# Meeting a Phenylalanine Near the End of a Phage Tail Assembly Protein

Next to the last position of this target's chain sits a phenylalanine, broad, aromatic and greasy, with an acidic residue just before it. What should a binder place against such a neighbor? The target is a phage tail assembly protein from Alcaligenes, and the chain shown may be one domain of it. Nothing here has been made or tested in a laboratory: structures and binding effects alike are computed.

Target sequence: MKDETIQKQTPVTTQPGQVELDTPIKRGADVITHVQLRKPKSGELRGLNLANLANLDVSSLIKLIPRISQPALVEQEVANLDPADLTALGVEVATFLAPKKLQQDFQ

Starting binder sequence: SSEIKERYRSLWRRFLRLQSAYANGEESEEEDEELRELFREVLEAMKEFRGSEDSEDEELRAEFLIIFRYALTELIRLQ

Here is the predicted structure of the unmutated complex.
């Protein structure tokens, strides 16, 4: 039988790049509650400033998130996100830019 | 909660110390390691903050972001 320490904690980590929205996005009858971001390919960063992404620049996030989100969001949906949700998504984007060794430590 | 605000204050003091050191041209292995640790801890704190009772505090969120942006920008500059 394993040690009794913290064996019962609920997993608090979502998948890397996943955000549960505080304010879901409405699409007619459907509601988007979770957005999964994937690591962008270098070509998908073309035309975007890495320093701006690291600083969570809103204009840069509005352009990038549609390219890498599942479900794929449109720019207007990103622009209308609750600020806390945009921040959470932006943090996930910026974290993809961190040195790979540090990314592994975030689990 | 008061715990998340105290973590913020601790992170803020460390951020200011590092910012001052780098601004004075003092770069060392010790400061670089402290920067990596600051980034790890602010990222962790922001995730905890989002799930906390304080998550609607927009000013506190913005202040965590100041530290996060600084740390990440400096890490990218270093390598």
């Amino acid at each position: 039988m394993k040690d009794e320490t913290i064996q019962k904690q609920t997993p608090v980590t979502t998948q890397p790049g996943q955000v549960e929205l505080d304010t879901p996005i409405k699409r007619g009858a459907d509601v988007i509650t979770h957005v999964q971001l994937r690591k962008p390919k270098s070509g998908e960063l073309r035309g975007l400033n890495l320093a701006n992404l690291a600083n969570l620049d809103v204009s840069s996030l509005i352009k990038l998130i549609p390219r890498i989100s599942q479900p794929a969001l449109v720019e207007q949906e990103v622009a209308n996100l609750d600020p806390a949700d945009l921040t959470a998504l932006g943090v996930e984007v910026a974290t993809f830019l961190a040195p790979k060794k540090l990314q592994q430590d975030f689990q | 909660s008061s715990e998340i605000k105290e973590r913020y204050r601790s992170l803020w003091r460390r951020f200011l110390r590092l910012q001052s050191a780098y601004a004075n041209g003092e770069e060392s292995e010790e400061e670089d390691e402290e920067l990596r640790e600051l980034f790890r801890e602010v990222l962790e704190a922001m995730k905890e903050f989002r799930g906390s009772e304080d998550s609607e505090d927009e000013e506190l969120r913005a202040e965590f972001l100041i530290i996060f942006r600084y740390a990440l920008t400096e890490l990218i500059r270093l390598q």

The phenylalanine is target Phe106. In the starting model, binder helix 2 meets it through Phe39, Arg40 and Leu43, while helix 3 lies along other target helices. Between those helices, a loop carries binder Arg50 to a group of target acids. Each trial alters the parent sequence, the best design so far.

## p.Arg50Lys and p.Phe68Gln

Binder Arg50, in the loop, hydrogen-bonds to the backbone of target Glu20 and Ala84, forms salt bridges with Asp22 and Asp85, and touches Ala88. Phe68, on helix 3, rests against target Val91 and Ala94. What happens when lysine and glutamine replace them?

Prediction: the variant ranks far lower, and the parent sequence stays. No reliable model shows the new contacts. Lysine keeps the positive charge, but glutamine puts a polar group beside nonpolar Val91 and Ala94, a likely mismatch. The pair leaves the blame unassigned.

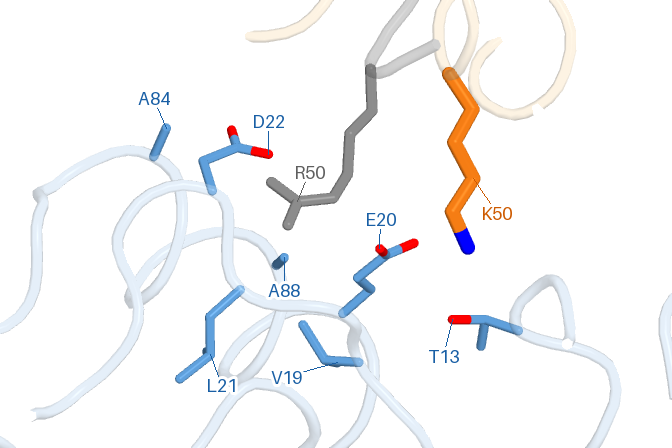
Close-up of p.Arg50Lys near target Glu20, Asp22, Ala84 and Ala88, with the old side chain gray, the new one orange and the target's residues blue. The close-ups each come from a single predicted structure, whose polar contacts are dashed; the text goes by what most predictions agree on, which may be fewer bonds.

## p.Leu75Ile

Leu75, on binder helix 3, touches target Leu102. Isoleucine has the same number of carbons, branched differently. Does shape alone matter?

Prediction: affinity decreases, so leucine remains in the parent sequence. The new side chain's position is uncertain, and the contacts do not explain the loss.

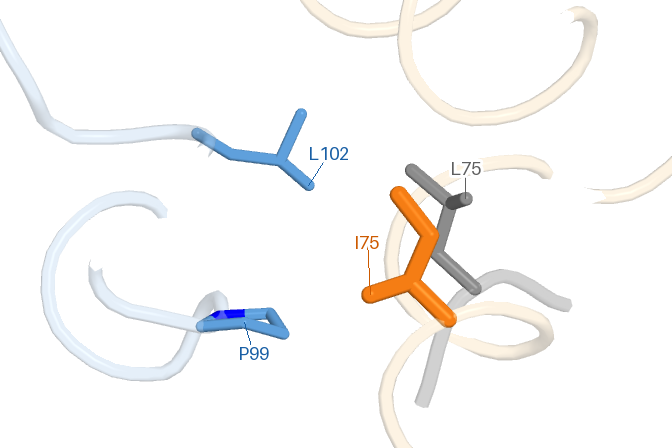
Close-up of p.Leu75Ile beside target Pro99 and Leu102.

## p.Leu43Phe, p.Leu65Met and p.Leu75Gln

Three binder leucines change together. Leu43 on helix 2 meets target Phe106; on helix 3, Leu65 meets Thr87 and Leu75 meets Leu102. Can the interface absorb all three substitutions?

Prediction: the trio is expected to hurt badly, and the parent sequence is unchanged. No trustworthy contacts emerge for the new residues. Polar glutamine facing greasy Leu102 is one plausible cause, though the trial cannot separate it from the others.

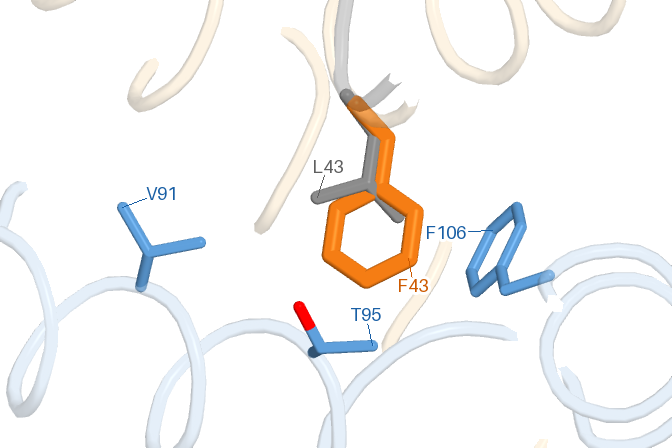
Close-up of p.Leu43Phe, laid onto the earlier design's pose, with target Val91, Thr95 and Phe106.

## p.Arg36Lys and p.Arg61Lys

Arg36, on binder helix 2, only grazes target Leu102. Arg61, on helix 3, lies against Ala84 and Thr87. Is a positive charge all that these places need?

Prediction: the double variant ranks lower and is not carried forward. Its contacts cannot be read with confidence. Since both charges are preserved, charge alone does not account for the result.

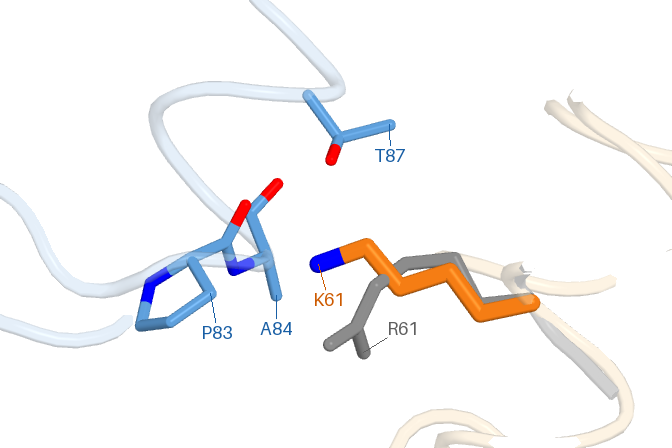
Close-up of p.Arg61Lys, laid onto the earlier design's pose, with target Pro83, Ala84 and Thr87.

## p.Glu27Ala

Glu27 sits in a binder loop and has no steady contact with the target. Is it therefore free to become alanine?

Prediction: the substitution is harmful, and Glu27 stays. The model of the variant is too uncertain to interpret, and no contact in the parent explains the drop.

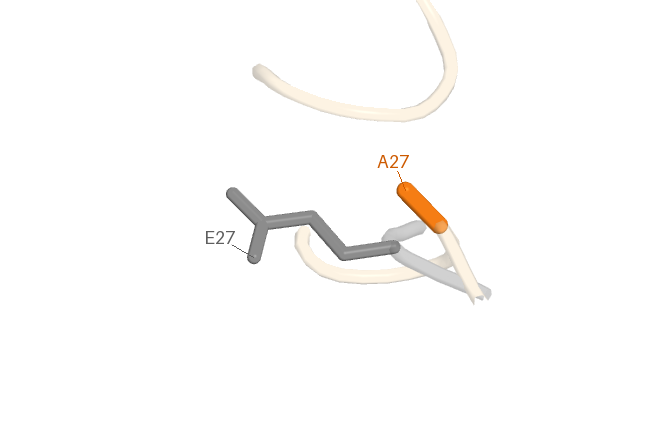
Close-up of p.Glu27Ala, where no target residue is close enough to be drawn.

## p.Arg40Val and p.Arg69Lys

Arg40, on binder helix 2, touches target Leu102, Asp105 and Phe106, and pairs its charge with Asp105. Arg69, on helix 3, touches Asn55 and hydrogen-bonds to its backbone. Would you trade that salt bridge for a small greasy side chain, while lysine replaces Arg69?

Prediction: affinity rises by a large margin, and both substitutions enter the parent sequence. Val40 keeps contact with Phe106 but gives up Asp105; Lys69 retains both of its interactions with Asn55. Nonpolar valine probably suits the aromatic ring, though the two changes are never separated.

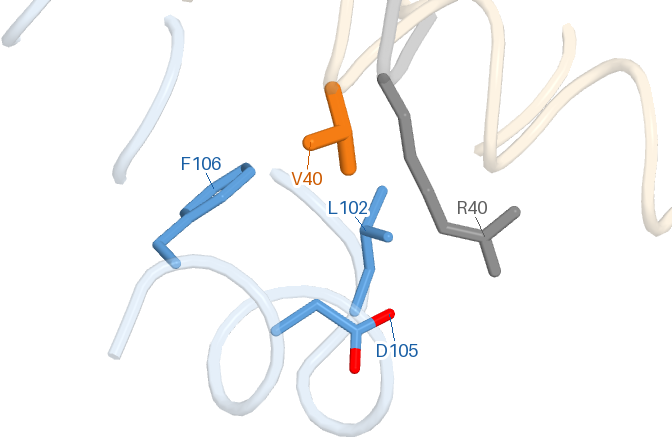
Close-up of p.Arg40Val with target Leu102, Asp105 and Phe106.

## p.Phe68Leu

Phe68 still lies against target Val91 and Ala94. Leucine is also nonpolar, but smaller and not aromatic. Is greasiness enough?

Prediction: on its own, this substitution ranks far lower; Phe68 remains. Leu68 merely grazes Val91. Binder Leu43 gains Thr95, Met46 gains Val91 and Leu72 gains Leu97, but Arg50 loses its bond to the Ala84 backbone and Arg61 its contact with Ala84. With its neighbors unchanged, the smaller side chain may fill the space poorly.

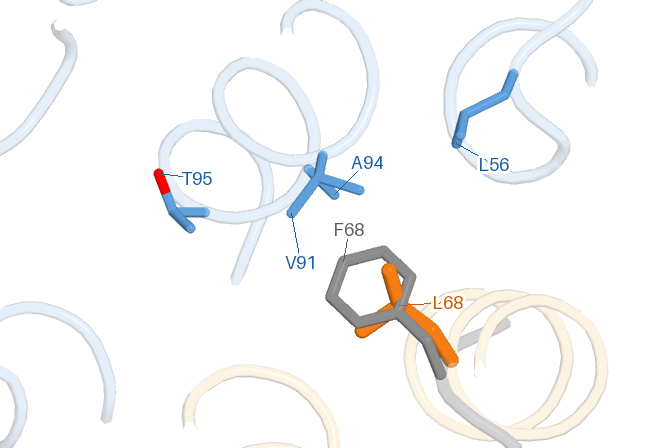
Close-up of p.Phe68Leu with target Leu56, Val91, Ala94 and Thr95.

## p.Val40Thr, p.Arg50Asp and p.Leu65Met

Val40 touches target Phe106, Leu65 touches Thr87, and Arg50 holds Asp22 and Asp85 as well as the backbone of Glu20 and Ala84. What if these become threonine, methionine and aspartate?

Prediction: the combination is strongly harmful, and none of it is kept. The new contacts remain unresolved. Aspartate places a negative charge near target acids, where repulsion is a reasonable suspect, but the other two changes may contribute.

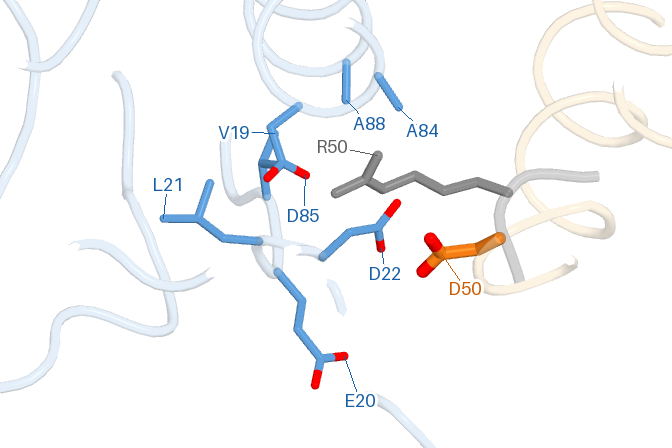
Close-up of p.Arg50Asp with target Glu20, Asp22, Ala84 and Asp85.

## p.Thr73Asn

Thr73, on binder helix 3, makes no steady contact with the target. Can asparagine find a partner there?

Prediction: the variant ranks higher, and Asn73 joins the parent sequence. It forms a hydrogen bond with target Asn55. This new polar contact is the likeliest reason for the gain, as no other substitution is present.

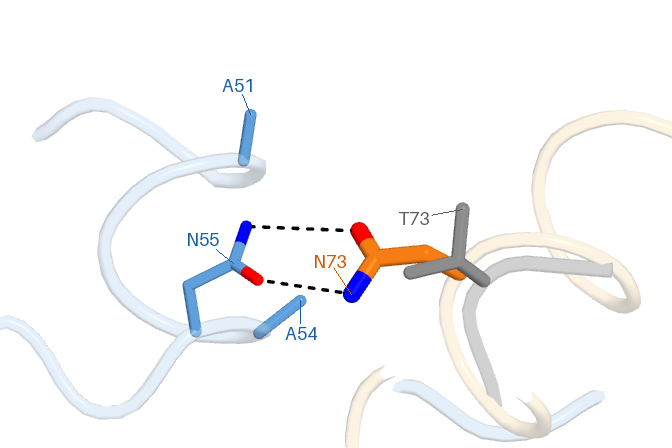
Close-up of p.Thr73Asn with target Ala51, Ala54 and Asn55.

## p.Val40Ala and p.Arg61Asp

Val40 now lies only lightly against target Leu102 and Phe106, while Arg61 touches Ala84 and Thr87. How do a smaller side chain at 40 and a reversed charge at 61 fare?

Prediction: affinity falls steeply, leaving the parent sequence as it was. Neither new residue keeps a steady contact. The lost nonpolar surface at 40, the negative charge at 61, or both could be responsible.

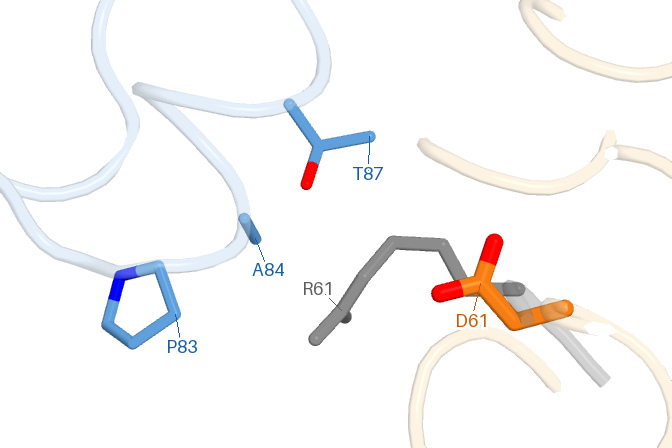
Close-up of p.Arg61Asp with target Pro83, Ala84 and Thr87.

## p.Leu65Trp

Leu65, on binder helix 3, touches target Leu56 and Thr87. Would a much larger aromatic side chain reach more?

Prediction: tryptophan is expected to hurt severely, and leucine stays. The model does not settle where it goes. Its bulk may simply be too much for this spot.

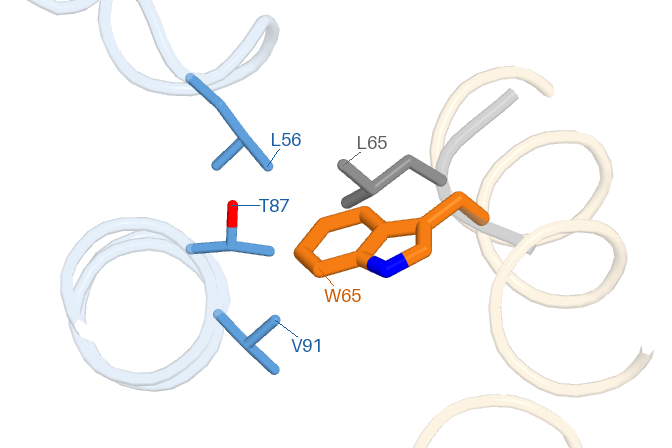
Close-up of p.Leu65Trp with target Leu56, Thr87 and Val91.

## p.Arg61Ser

Arg61 returns to the question, still touching target Ala84 and Thr87. What does small, uncharged serine do in its place?

Prediction: the substitution is harmless, with hardly any change in rank, and Arg61 is retained. Ser61 has no steady contact, so losing those touches seems to cost little. That makes lost contact at 61 a poor explanation for the preceding aspartate variant's fall.

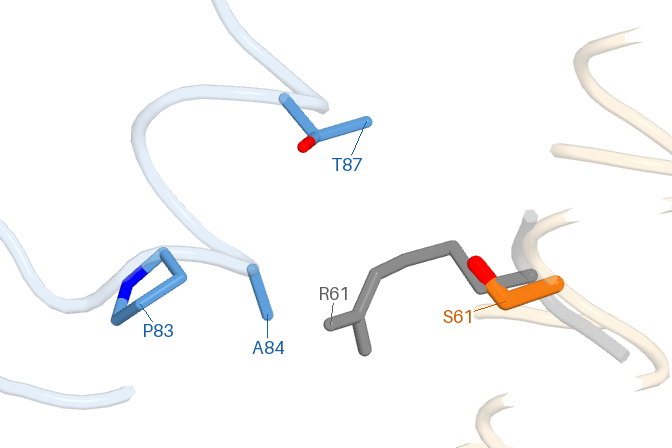
Close-up of p.Arg61Ser with target Pro83, Ala84 and Thr87.

## p.Phe68Val

Valine is smaller still than leucine. Can it replace Phe68 against target Val91 and Ala94?

Prediction: the variant ranks far lower, and phenylalanine stays. Val68 lightly meets Leu56 and Ala94. Phe39 gains Ala94, and Leu43 and Met46 both gain Val91, yet Arg50 loses the Ala84 backbone bond and Lys69 loses Leu56 and its bond to the Asn55 backbone. Reduced size is again a plausible cause.

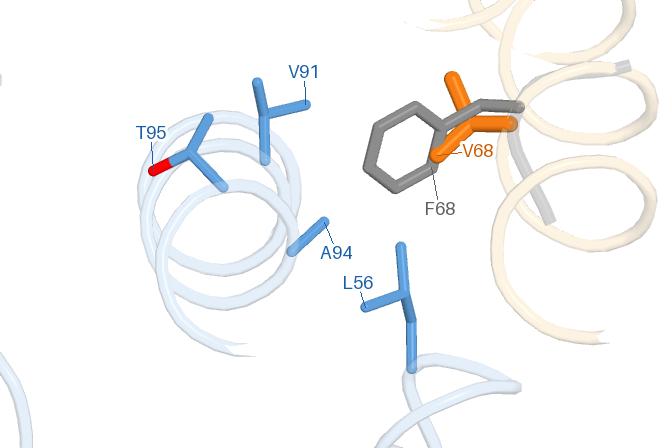
Close-up of p.Phe68Val with target Leu56, Val91, Ala94 and Thr95.

## p.Leu43Val, p.Lys47Arg and p.Phe68Leu

Leu43 touches target Phe106, Lys47 on helix 2 pairs with Glu92, and Phe68 meets Val91 and Ala94. Does leucine at 68 behave differently when valine at 43 and arginine at 47 accompany it?

Prediction: this trio helps, and all three substitutions pass into the parent sequence. Val43 reaches Val91, Thr95 and Phe106; Arg47 preserves the salt bridge; Leu68 touches Val91. Phe39 gains Ala94, Val40 gains Leu102 and Met46 gains Val91, while Lys69 loses Leu56. The neighboring nonpolar contacts may compensate for the smaller residue at 68, but no single change earns the credit.

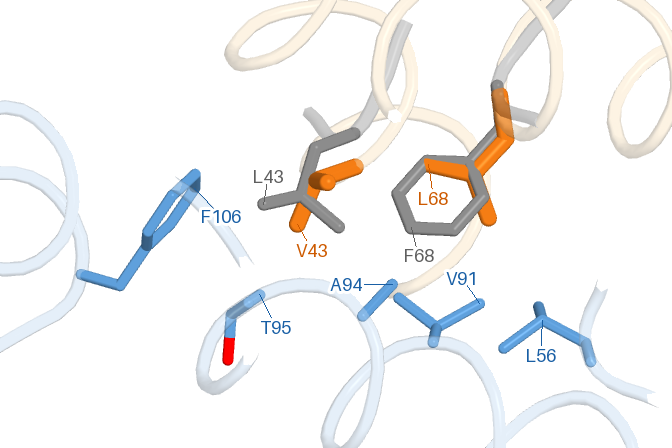
Close-up of p.Phe68Leu and p.Leu43Val with target Leu56, Val91, Ala94, Thr95 and Phe106.

## p.Ser1Arg, p.Leu65Phe and p.Gln79Ala

Ser1 makes no steady contact, Leu65 touches target Thr87, and Gln79, in the loop at the binder's end, touches Pro99. What do arginine, phenylalanine and alanine add?

Prediction: affinity holds about level, and the parent sequence is kept. Phe65 adds Leu56 to Thr87, Ala79 keeps Pro99, and Arg1 touches nothing steadily. Elsewhere, Ser52 hydrogen-bonds to Asp22, Leu68 and Leu72 reach Leu56, and Glu53 no longer sits near like-charged Asp82. Why these apparent gains bring no improvement is unclear.

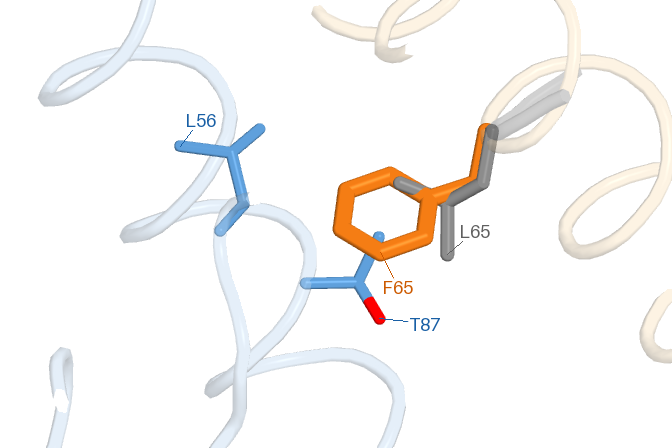
Close-up of p.Leu65Phe with target Leu56 and Thr87.

## p.Arg47Thr and p.Glu48Ser

Arg47 forms a salt bridge with target Glu92; neighboring Glu48 comes only loosely near Thr10. Can two small polar residues take over?

Prediction: the pair is very harmful and is left behind. Neither replacement holds a steady contact. Arg50 now pairs with Glu92, but loses its salt bridges to Asp22 and Asp85 and its bond to the Glu20 backbone. Removing the positive charge at 47 probably matters, though Ser48 cannot be excluded.

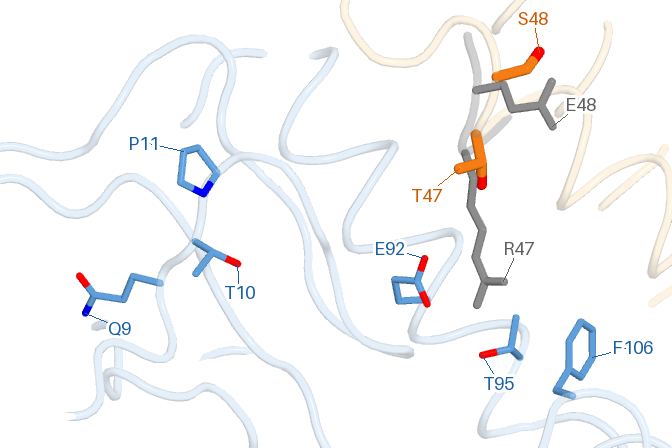
Close-up of p.Arg47Thr and p.Glu48Ser with target Thr10, Glu92, Thr95 and Phe106.

## p.Phe39Lys, p.Glu48Val and p.Leu65Ile

Phe39, on helix 2, touches target Ala94, Ala98, Leu102 and Phe106. Glu48 grazes Thr10, and Leu65 meets Thr87. What follows when lysine, valine and isoleucine arrive together?

Prediction: the variant ranks far lower, so the parent sequence remains. Its contacts are not reliably modeled. Charged lysine is a poor match for the nonpolar surface around Phe39, a likely but unisolated cause.

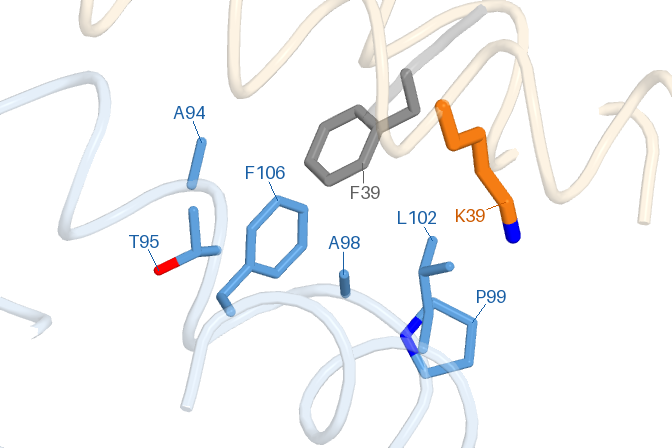
Close-up of p.Phe39Lys, laid onto the earlier design's pose, with target Ala94, Ala98, Leu102 and Phe106.

## p.Ile76Leu

Ile76, on binder helix 3, lightly meets target Ala54 and Leu97. Does moving the branch in this side chain matter?

Prediction: the exchange is neutral, and isoleucine stays. Leu76 makes the same light contacts, which fits the result; Arg47 also gains contact with Phe106, without a visible benefit.

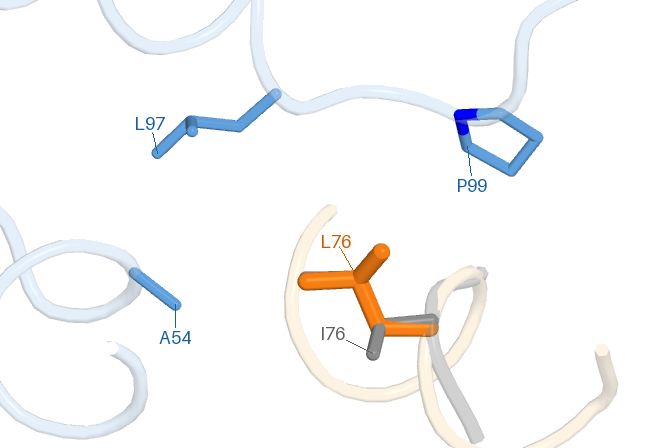
Close-up of p.Ile76Leu with target Ala54, Leu97 and Pro99.

## The resulting design

The best design is the parent sequence carrying Val40, Val43, Arg47, Leu68, Lys69 and Asn73. It ranks far higher than the start, and its predicted interface is confident.

Final binder sequence: SSEIKERYRSLWRRFLRLQSAYANGEESEEEDEELRELFVEVVEAMREFRGSEDSEDEELRAEFLIILKYALNELIRLQ

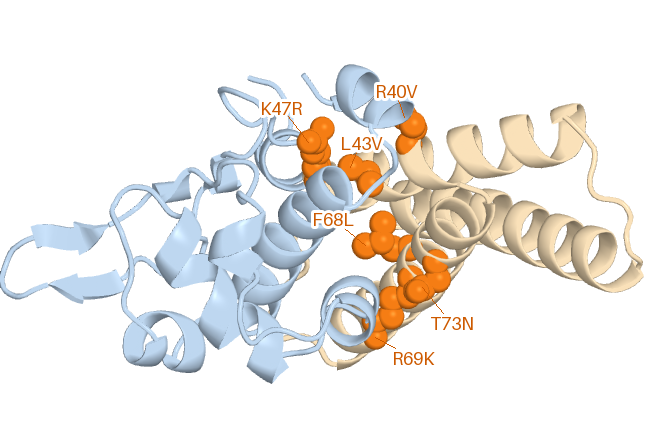
The whole final complex, with the target pale blue, the binder pale orange and the side chains that differ from the start as orange spheres.

## What this target wants from a binder

The predictions favor a nonpolar face on helix 2: Phe39, Val40 and Val43 gather around target Phe106, with Met46 against Val91. On helix 3, Leu68, Leu72 and Leu75 continue that surface. Position 68 depends on its surroundings: leucine does badly alone but is accepted alongside Val43 and Arg47. Position 65 seems to accept leucine or phenylalanine, but not tryptophan.

Around this face, positive charge suits the target's acids. Arg50 answers Asp22 and Asp85, and Arg47 answers Glu92. Near Asn55, Asn73 offers a useful hydrogen bond, and Lys69 fits too. Arg61 appears replaceable by serine.

The predictions advise against polar or charged side chains on the nonpolar face, and against negative charge at 50 or 61, though the evidence there comes from combined substitutions. Leu75 and Glu27 are also best left alone, for reasons the contacts do not reveal.